The target was an ImmA/IrrE family metallo-endopeptidase from Sporomusaceae. Its site combined helices bearing hydrophobic and charged side chains with neighbouring strands and loops.

Target sequence: MNIPLRIRNLIKRHDTNDPYKIAKELGITVLAVELPERTYGIFKRVLGRKYVLVNDSLPEGIQRFIVAHELGHFLMHPGYSYYRMENRGYYASTKKEEEADQFALLLLKNNM

The starting binder was a 112-residue nanobody: EVQLVESGGGLVQAGGSLRLSCVASGIDVSKYLMAWYRQPPGNERDWVATILGGRIMYADSVKGRFTVSRDNAKNTLYLQMNSLEPEDTATYYCWDLNSNIWGQGTLVTVSS

A model of the two together, with the target as the first chain:
């Protein structure tokens, strides 16, 4: 997986690195909602619809990162209908979570 | 207003250890996404590790050898580097996602 190349192509295609605008163009509904304190975000696919739920108690910059992270799952990890990003990485980290974090960092680095 | 100051770099023999510090002002390290990057001589900055709350993720090249921690009372992020190799030679930077501010860096040189 060449994540930097995917980021460049994604930004070029959508003319933005704003994860909210990209999500909208991809038909992903992003909702800021109340979630358990230890849950940062959820990507889920239900009956053909795509959702990113983001914990509304978090600072805006962190919510933006969460949306970018879940976008990463959508774009890089097809075949899964559910991801949960938790406030706990030590014991539950997987390669896919690391890739989604890297995706988000690279996407947002260009604007920050 | 945001400032990040790295320290703790130096010359160390292969197999040795160093602890880097990143002292932050103008932000609360416990509430924002922060990361360690490194820039080997003549190369681009490479991601090392990310911390967001209790979520810590590491690059494959440093897993099991490097540990990120934080001291909220001192508003300081740490990078404990063990089993150092010559390939770890780089200037190490801390970075804050929200402000997109980098520190000045601290040089780590690992000799054979």

Numbering is sequential along each chain, with no antibody scheme applied. All structures and effects on binding were a model's predictions, presumably reasonable but never measured. Each mutant changed one binder residue in the baseline, the best design at that point.

## Leu97 to Phe

Leu97, in the binder's CDR3, rested against target Phe65 and Leu108. For this binder, the mutation to Phe was predicted to hinder binding severely. No reliable pose emerged, so contacts could not explain why another hydrophobic residue fared so badly.

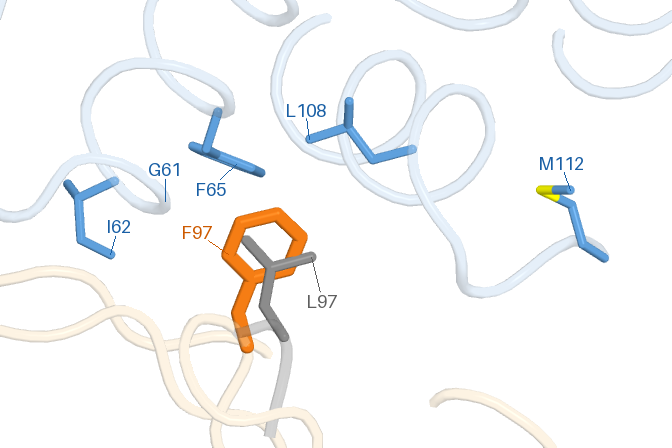
Leu97 to Phe, with the old side chain gray, the new one orange, and target residues including Phe65 and Leu108 blue. Throughout, dashed lines are the polar contacts of just the one model drawn; the description keeps to bonds found in a majority of the models.

## Arg55 to Asn

Arg55, in CDR2, formed salt bridges with target Glu97 and Asp101, touched Met85 and Arg88, and hydrogen-bonded to the Glu86 backbone. With Asn there, the binder ranked far below the baseline in predicted binding. Its placement was uncertain, but a short, neutral amide presumably could not replace arginine's reach and charge.

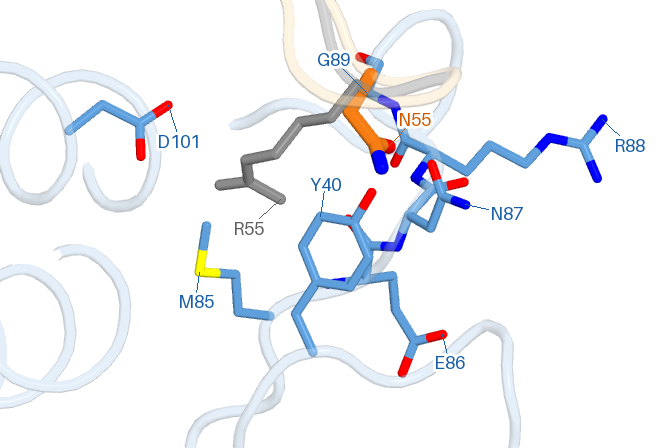
Arg55 to Asn, laid onto the earlier design's pose, with target Met85, Glu86 and Asp101.

## Gly53 to Leu

Gly53, in CDR2, only grazed target Tyr40 and Asn87. The binder bearing Leu there underperformed the baseline in the predictions. It had no dependable pose; the loop may have needed glycine's small size or backbone freedom.

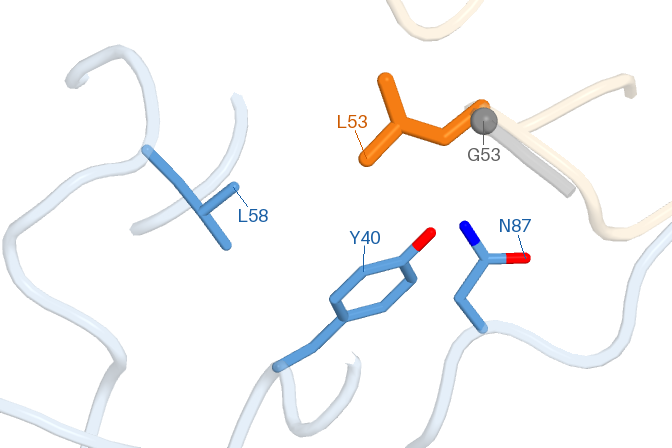
Gly53 to Leu, with target Tyr40, Leu58 and Asn87.

## Leu97 to Trp

This mutation put the largest side chain where the binder's Leu97 met target Phe65 and Leu108. It was predicted to hinder binding greatly. The complex could not be modelled with confidence, though the broad indole may have been hard to fit between these helices.

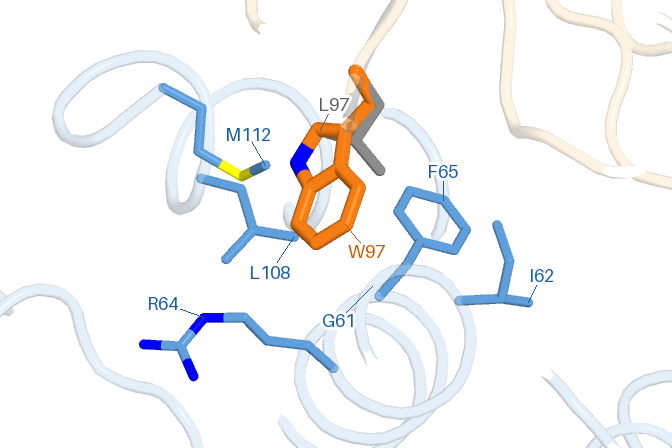
Leu97 to Trp, superimposed on the earlier design's pose, with target Gly61, Phe65 and Leu108.

## Leu97 to Ala

Ala trimmed the CDR3 side chain that lay against target Phe65 and Leu108. With this mutation, the binder was expected to rank below the baseline. Ala97 kept no consistent contact, suggesting that a methyl group was too short to reach the hydrophobic patch.

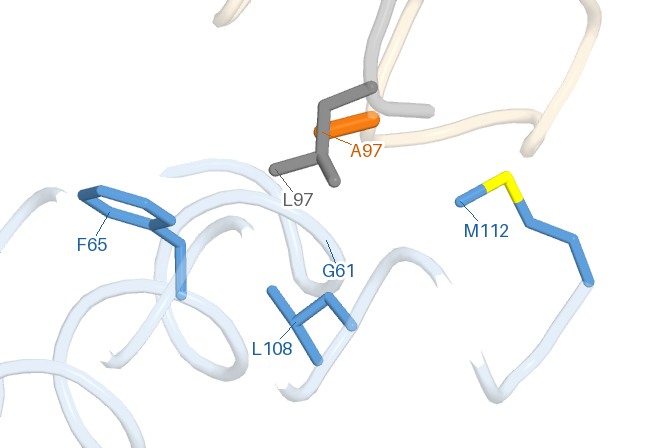
Leu97 to Ala, with target Phe65, Leu108 and Met112.

## Arg55 to Tyr

Tyr replaced the CDR2 arginine that paired with target Glu97 and Asp101 and leaned on Met85. The binder bearing it fell far short of the baseline in computed binding. No trustworthy pose resulted; an aromatic ring probably could not compensate for the lost charge.

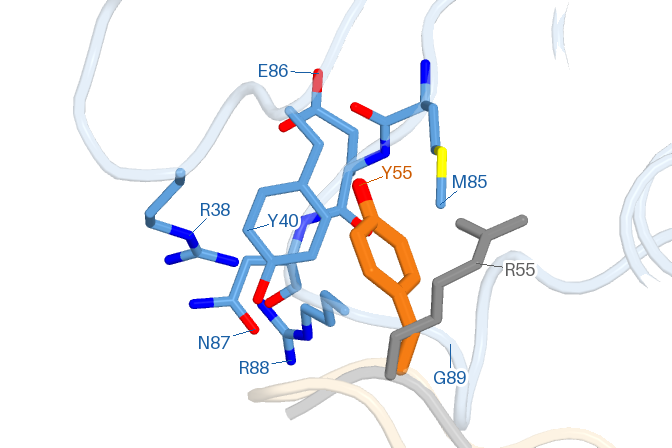
Arg55 to Tyr, laid onto the earlier design's pose, with target Tyr40, Met85 and Arg88.

## Met57 to Tyr

Met57, in CDR2, lay against target Ser93, Glu97, Glu98 and Asp101. For this binder, the mutation to Tyr was predicted to hinder binding badly. The new contacts were unresolved, but a rigid ring may have crowded a surface that accommodated flexible methionine.

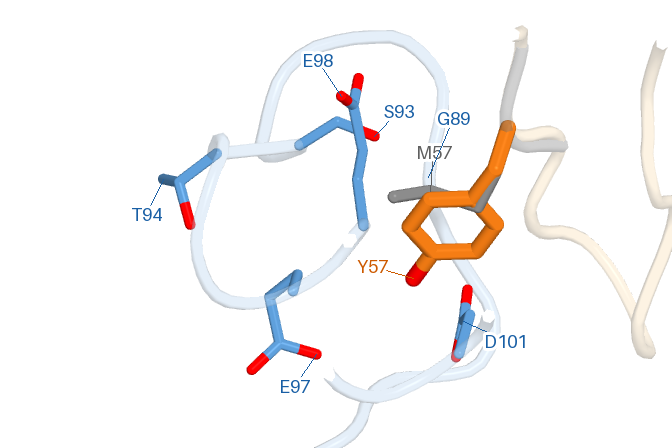
Met57 to Tyr, superimposed on the earlier design's pose, with target Ser93, Glu98 and Asp101.

## Gly54 to Glu

The backbone of Gly54, in CDR2, hydrogen-bonded to target Asn87 and to the Gly89 backbone. With Glu there, the binder ranked above the baseline in predicted binding, and the mutation was carried forward. Glu54 kept the Asn87 bond, lost the Gly89 bond and packed against Arg88. An acidic side chain plausibly suited this arginine-bearing edge of the site.

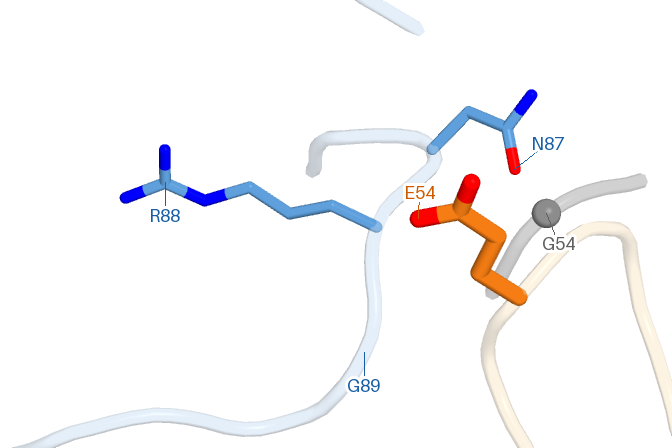
Gly54 to Glu, with target Asn87, Arg88 and Gly89.

## Met57 to Thr

In the new baseline, Met57 touched target Asp101 and Gln102. The binder bearing Thr there was predicted to outperform the baseline and replaced it. Thr57 packed against target Glu98 and Asp101 and hydrogen-bonded to the latter, so a compact hydroxyl donor seemed to suit this acidic helix. Neighbouring contacts also shifted and may have contributed: the binder's Leu52 regained a backbone hydrogen bond to target Tyr40, and Arg55 traded its bond to the target backbone at Glu86 for one at Arg88.

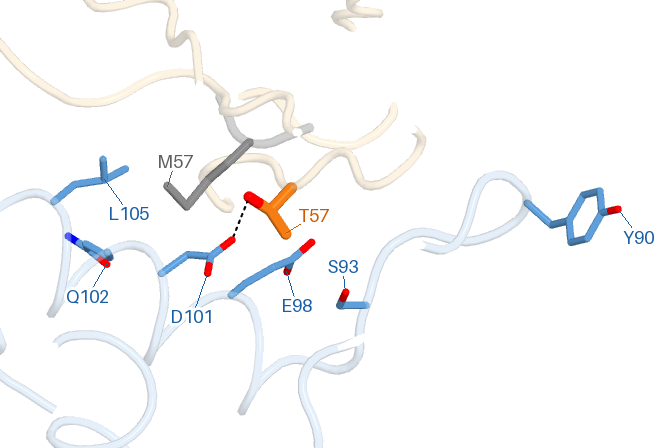
Met57 to Thr, with target Glu98, Asp101 and Gln102.

## Leu52 to Val

Leu52, in CDR2, nestled against target Tyr40 and Ile62, its backbone hydrogen-bonded to Tyr40. Shortening it to Val was predicted to hinder binding severely. Val52 still touched both residues but lost the hydrogen bond, and contacts gained elsewhere did not compensate. Branching closer to the backbone may have changed how the loop sat.

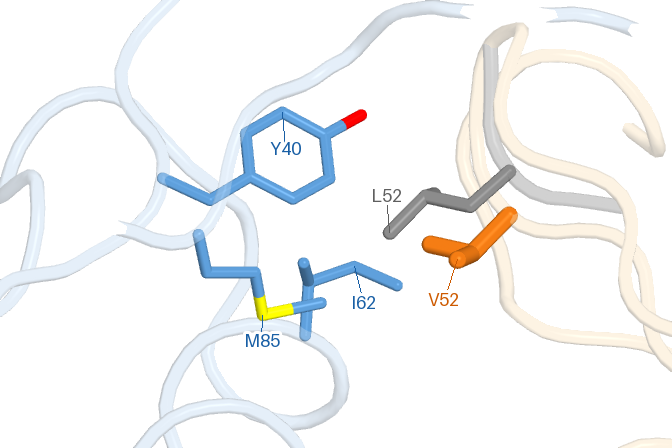
Leu52 to Val, with target Tyr40, Ile62 and Met85.

## Glu54 to Thr

In this model of the baseline, Glu54 made a salt bridge with target Arg38 and a backbone hydrogen bond to Asn87. With Thr there, the binder was expected to rank below the baseline. Thr54 added hydrogen bonds to target Asn87 and the Gly89 backbone but gave up the salt bridge. Negative charge apparently mattered more here than extra hydrogen bonding.

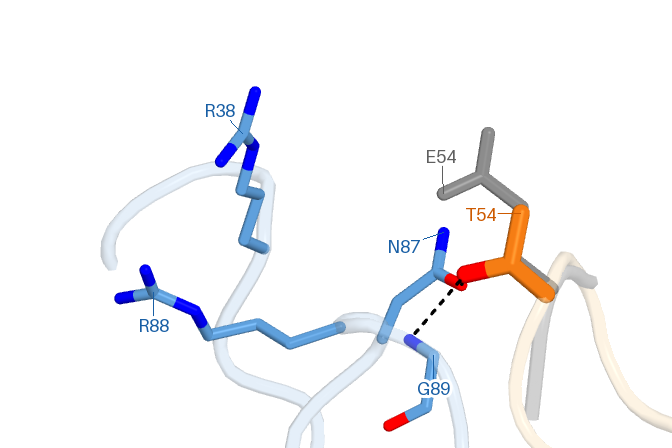
Glu54 to Thr, with target Arg38, Asn87 and Gly89.

## Arg55 to His

The binder's Arg55 now lay against target Tyr40 and Met85, bonded to the Arg88 backbone, and paired with Glu97 and Asp101. The binder bearing His there greatly underperformed the baseline in modelled binding. His55 touched target Met85 and Ala92 and hydrogen-bonded to Asp101, but the salt bridges were gone. A shorter, mostly neutral ring probably complemented these acids poorly.

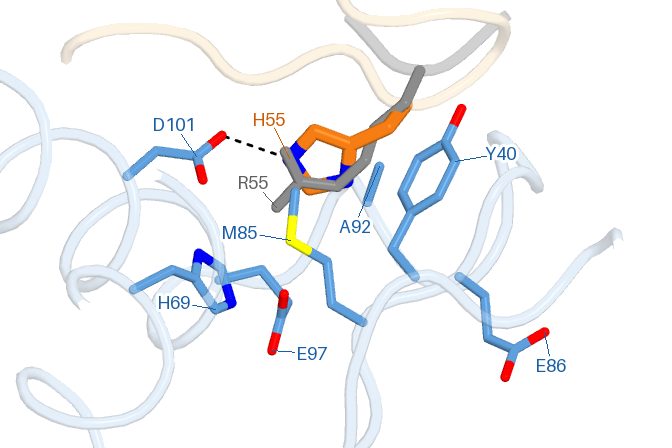
Arg55 to His, with target Met85, Ala92, Glu97 and Asp101.

## Leu97 to Tyr

In this baseline, Leu97 of CDR3 contacted only target Phe65. For this binder, the mutation to Tyr was predicted to help binding, and it was kept. Tyr97 spread across target Gly61, Ile62, Phe65, Leu108 and Lys109 and hydrogen-bonded to the Gly61 backbone. Its hydroxyl may have anchored the ring as Phe could not. However, Phe was tried before the CDR2 mutations, so that comparison did not isolate the hydroxyl.

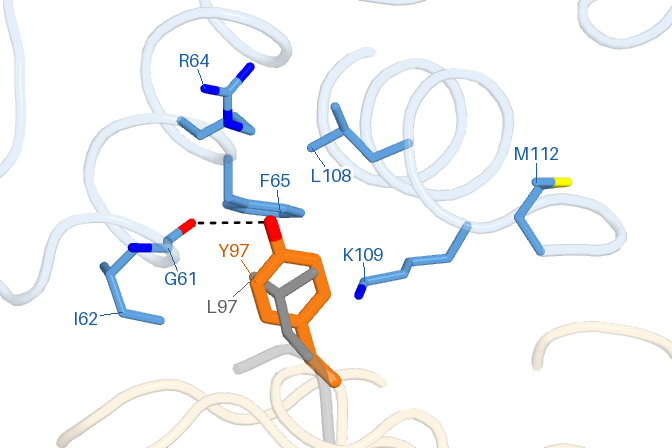
Leu97 to Tyr, with target Gly61, Ile62, Phe65, Leu108 and Lys109.

## Leu52 to Val, alongside Tyr97

The binder's Leu52 still met target Tyr40 and Ile62, with its backbone bond to Tyr40. With Val there, the binder ranked far below the baseline in predicted binding. Val52 merely brushed target Tyr40, Ile62 and Asn87, and the hydrogen bond again vanished. Leucine's length and shape seemed to seat the loop in both backgrounds.

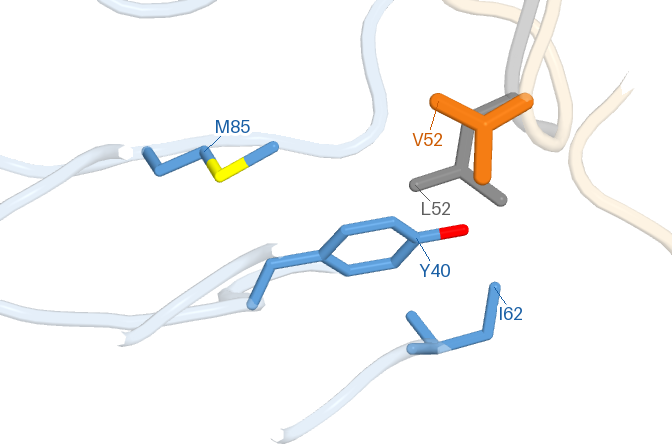
Leu52 to Val, with target Tyr40, Ile62 and Met85.

## Arg55 to Tyr, alongside Tyr97

Arg55 of CDR2 retained its salt bridges to target Glu97 and Asp101 and its packing against Tyr40 and Met85. The binder bearing Tyr there was predicted to underperform the baseline by a wide margin. Again no pose was convincing, suggesting that gains elsewhere had not made the charge dispensable.

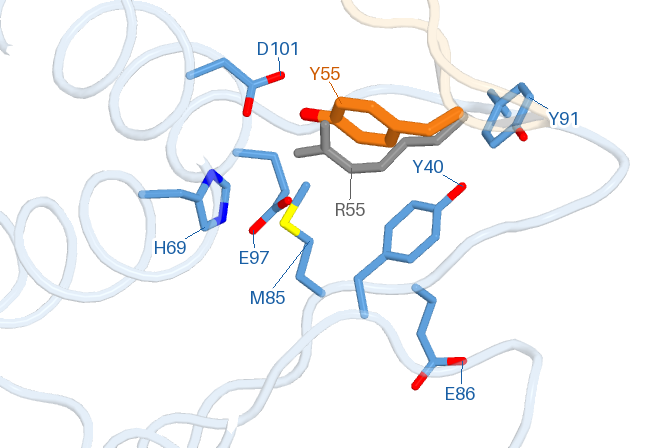
Arg55 to Tyr, laid onto the earlier design's pose, with target Met85, Glu97 and Asp101.

## Ile56 to Thr

Ile56, in CDR2, made only glancing contact with target Tyr91 and Ser93. For this binder, the mutation to Thr was predicted to be roughly binding-neutral, and it was not kept. Thr56 just skimmed Ser93, with small contact shifts elsewhere. The position probably contributed little to the interface.

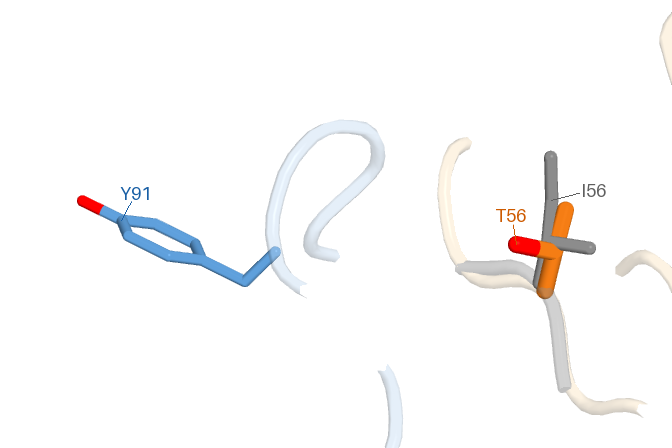
Ile56 to Thr, with target Tyr91.

## Tyr97 to His

The binder's Tyr97 covered the patch around target Phe65 and bonded to the Gly61 backbone. With His there, the binder was expected to rank below the baseline. His97 lost that bond and only grazed target Gly61, Phe65 and Leu108. The smaller, more polar ring probably could not span the patch.

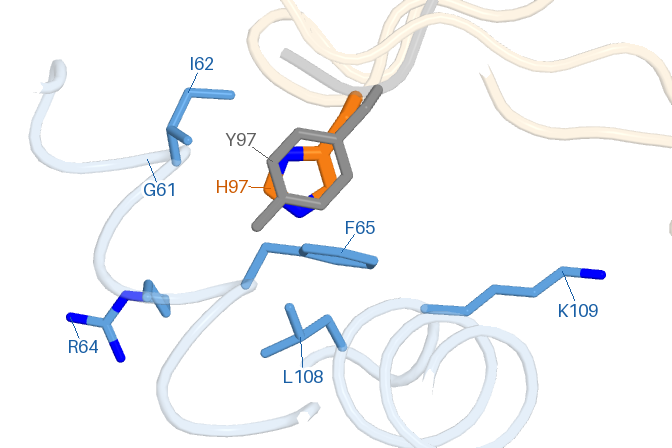
Tyr97 to His, with target Gly61, Phe65 and Leu108.

## What the predictions favored

The best design combined Gly54 to Glu, Met57 to Thr and Leu97 to Tyr. It ranked far above the starting binder in predicted binding, with a confidently modelled interface.

Final sequence: EVQLVESGGGLVQAGGSLRLSCVASGIDVSKYLMAWYRQPPGNERDWVATILGERITYADSVKGRFTVSRDNAKNTLYLQMNSLEPEDTATYYCWDYNSNIWGQGTLVTVSS

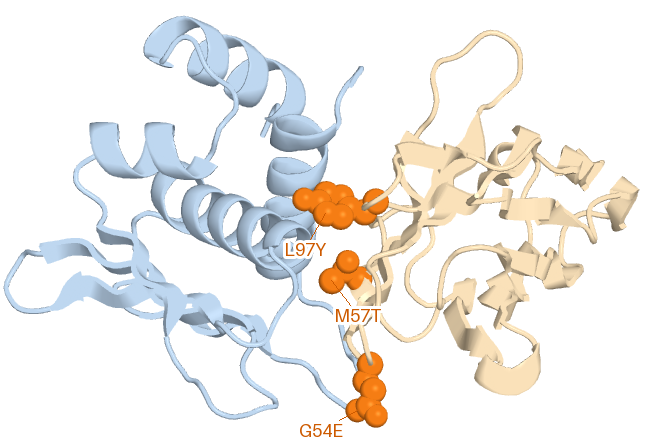
The final complex, with the target pale blue, the binder pale orange, and the changed side chains Glu54, Thr57 and Tyr97 as orange spheres.

Several supporting contacts went untested. The binder's Leu33 touched target Phe65, and its Trp47 and Trp95 touched target Leu105. Framework Asp60 and Lys63 formed salt bridges with target Lys95 and Glu98, respectively.

In CDR2, the predictions favored a long, positive Arg55 facing target Glu97 and Asp101, a small hydrogen-bonding Thr57 beside Asp101, and a hydrophobic Leu52 against Tyr40 and Ile62. They also favored acidic Glu at binder position 54, although its salt bridge to target Arg38 was absent from the final model. In CDR3, they favored Tyr97, which covered the target's Phe65 patch and reached the Gly61 backbone. They argued against replacing the binder's Arg55, shortening Leu52, adding bulk at positions 53 or 57, or using Ala or another aromatic residue at position 97.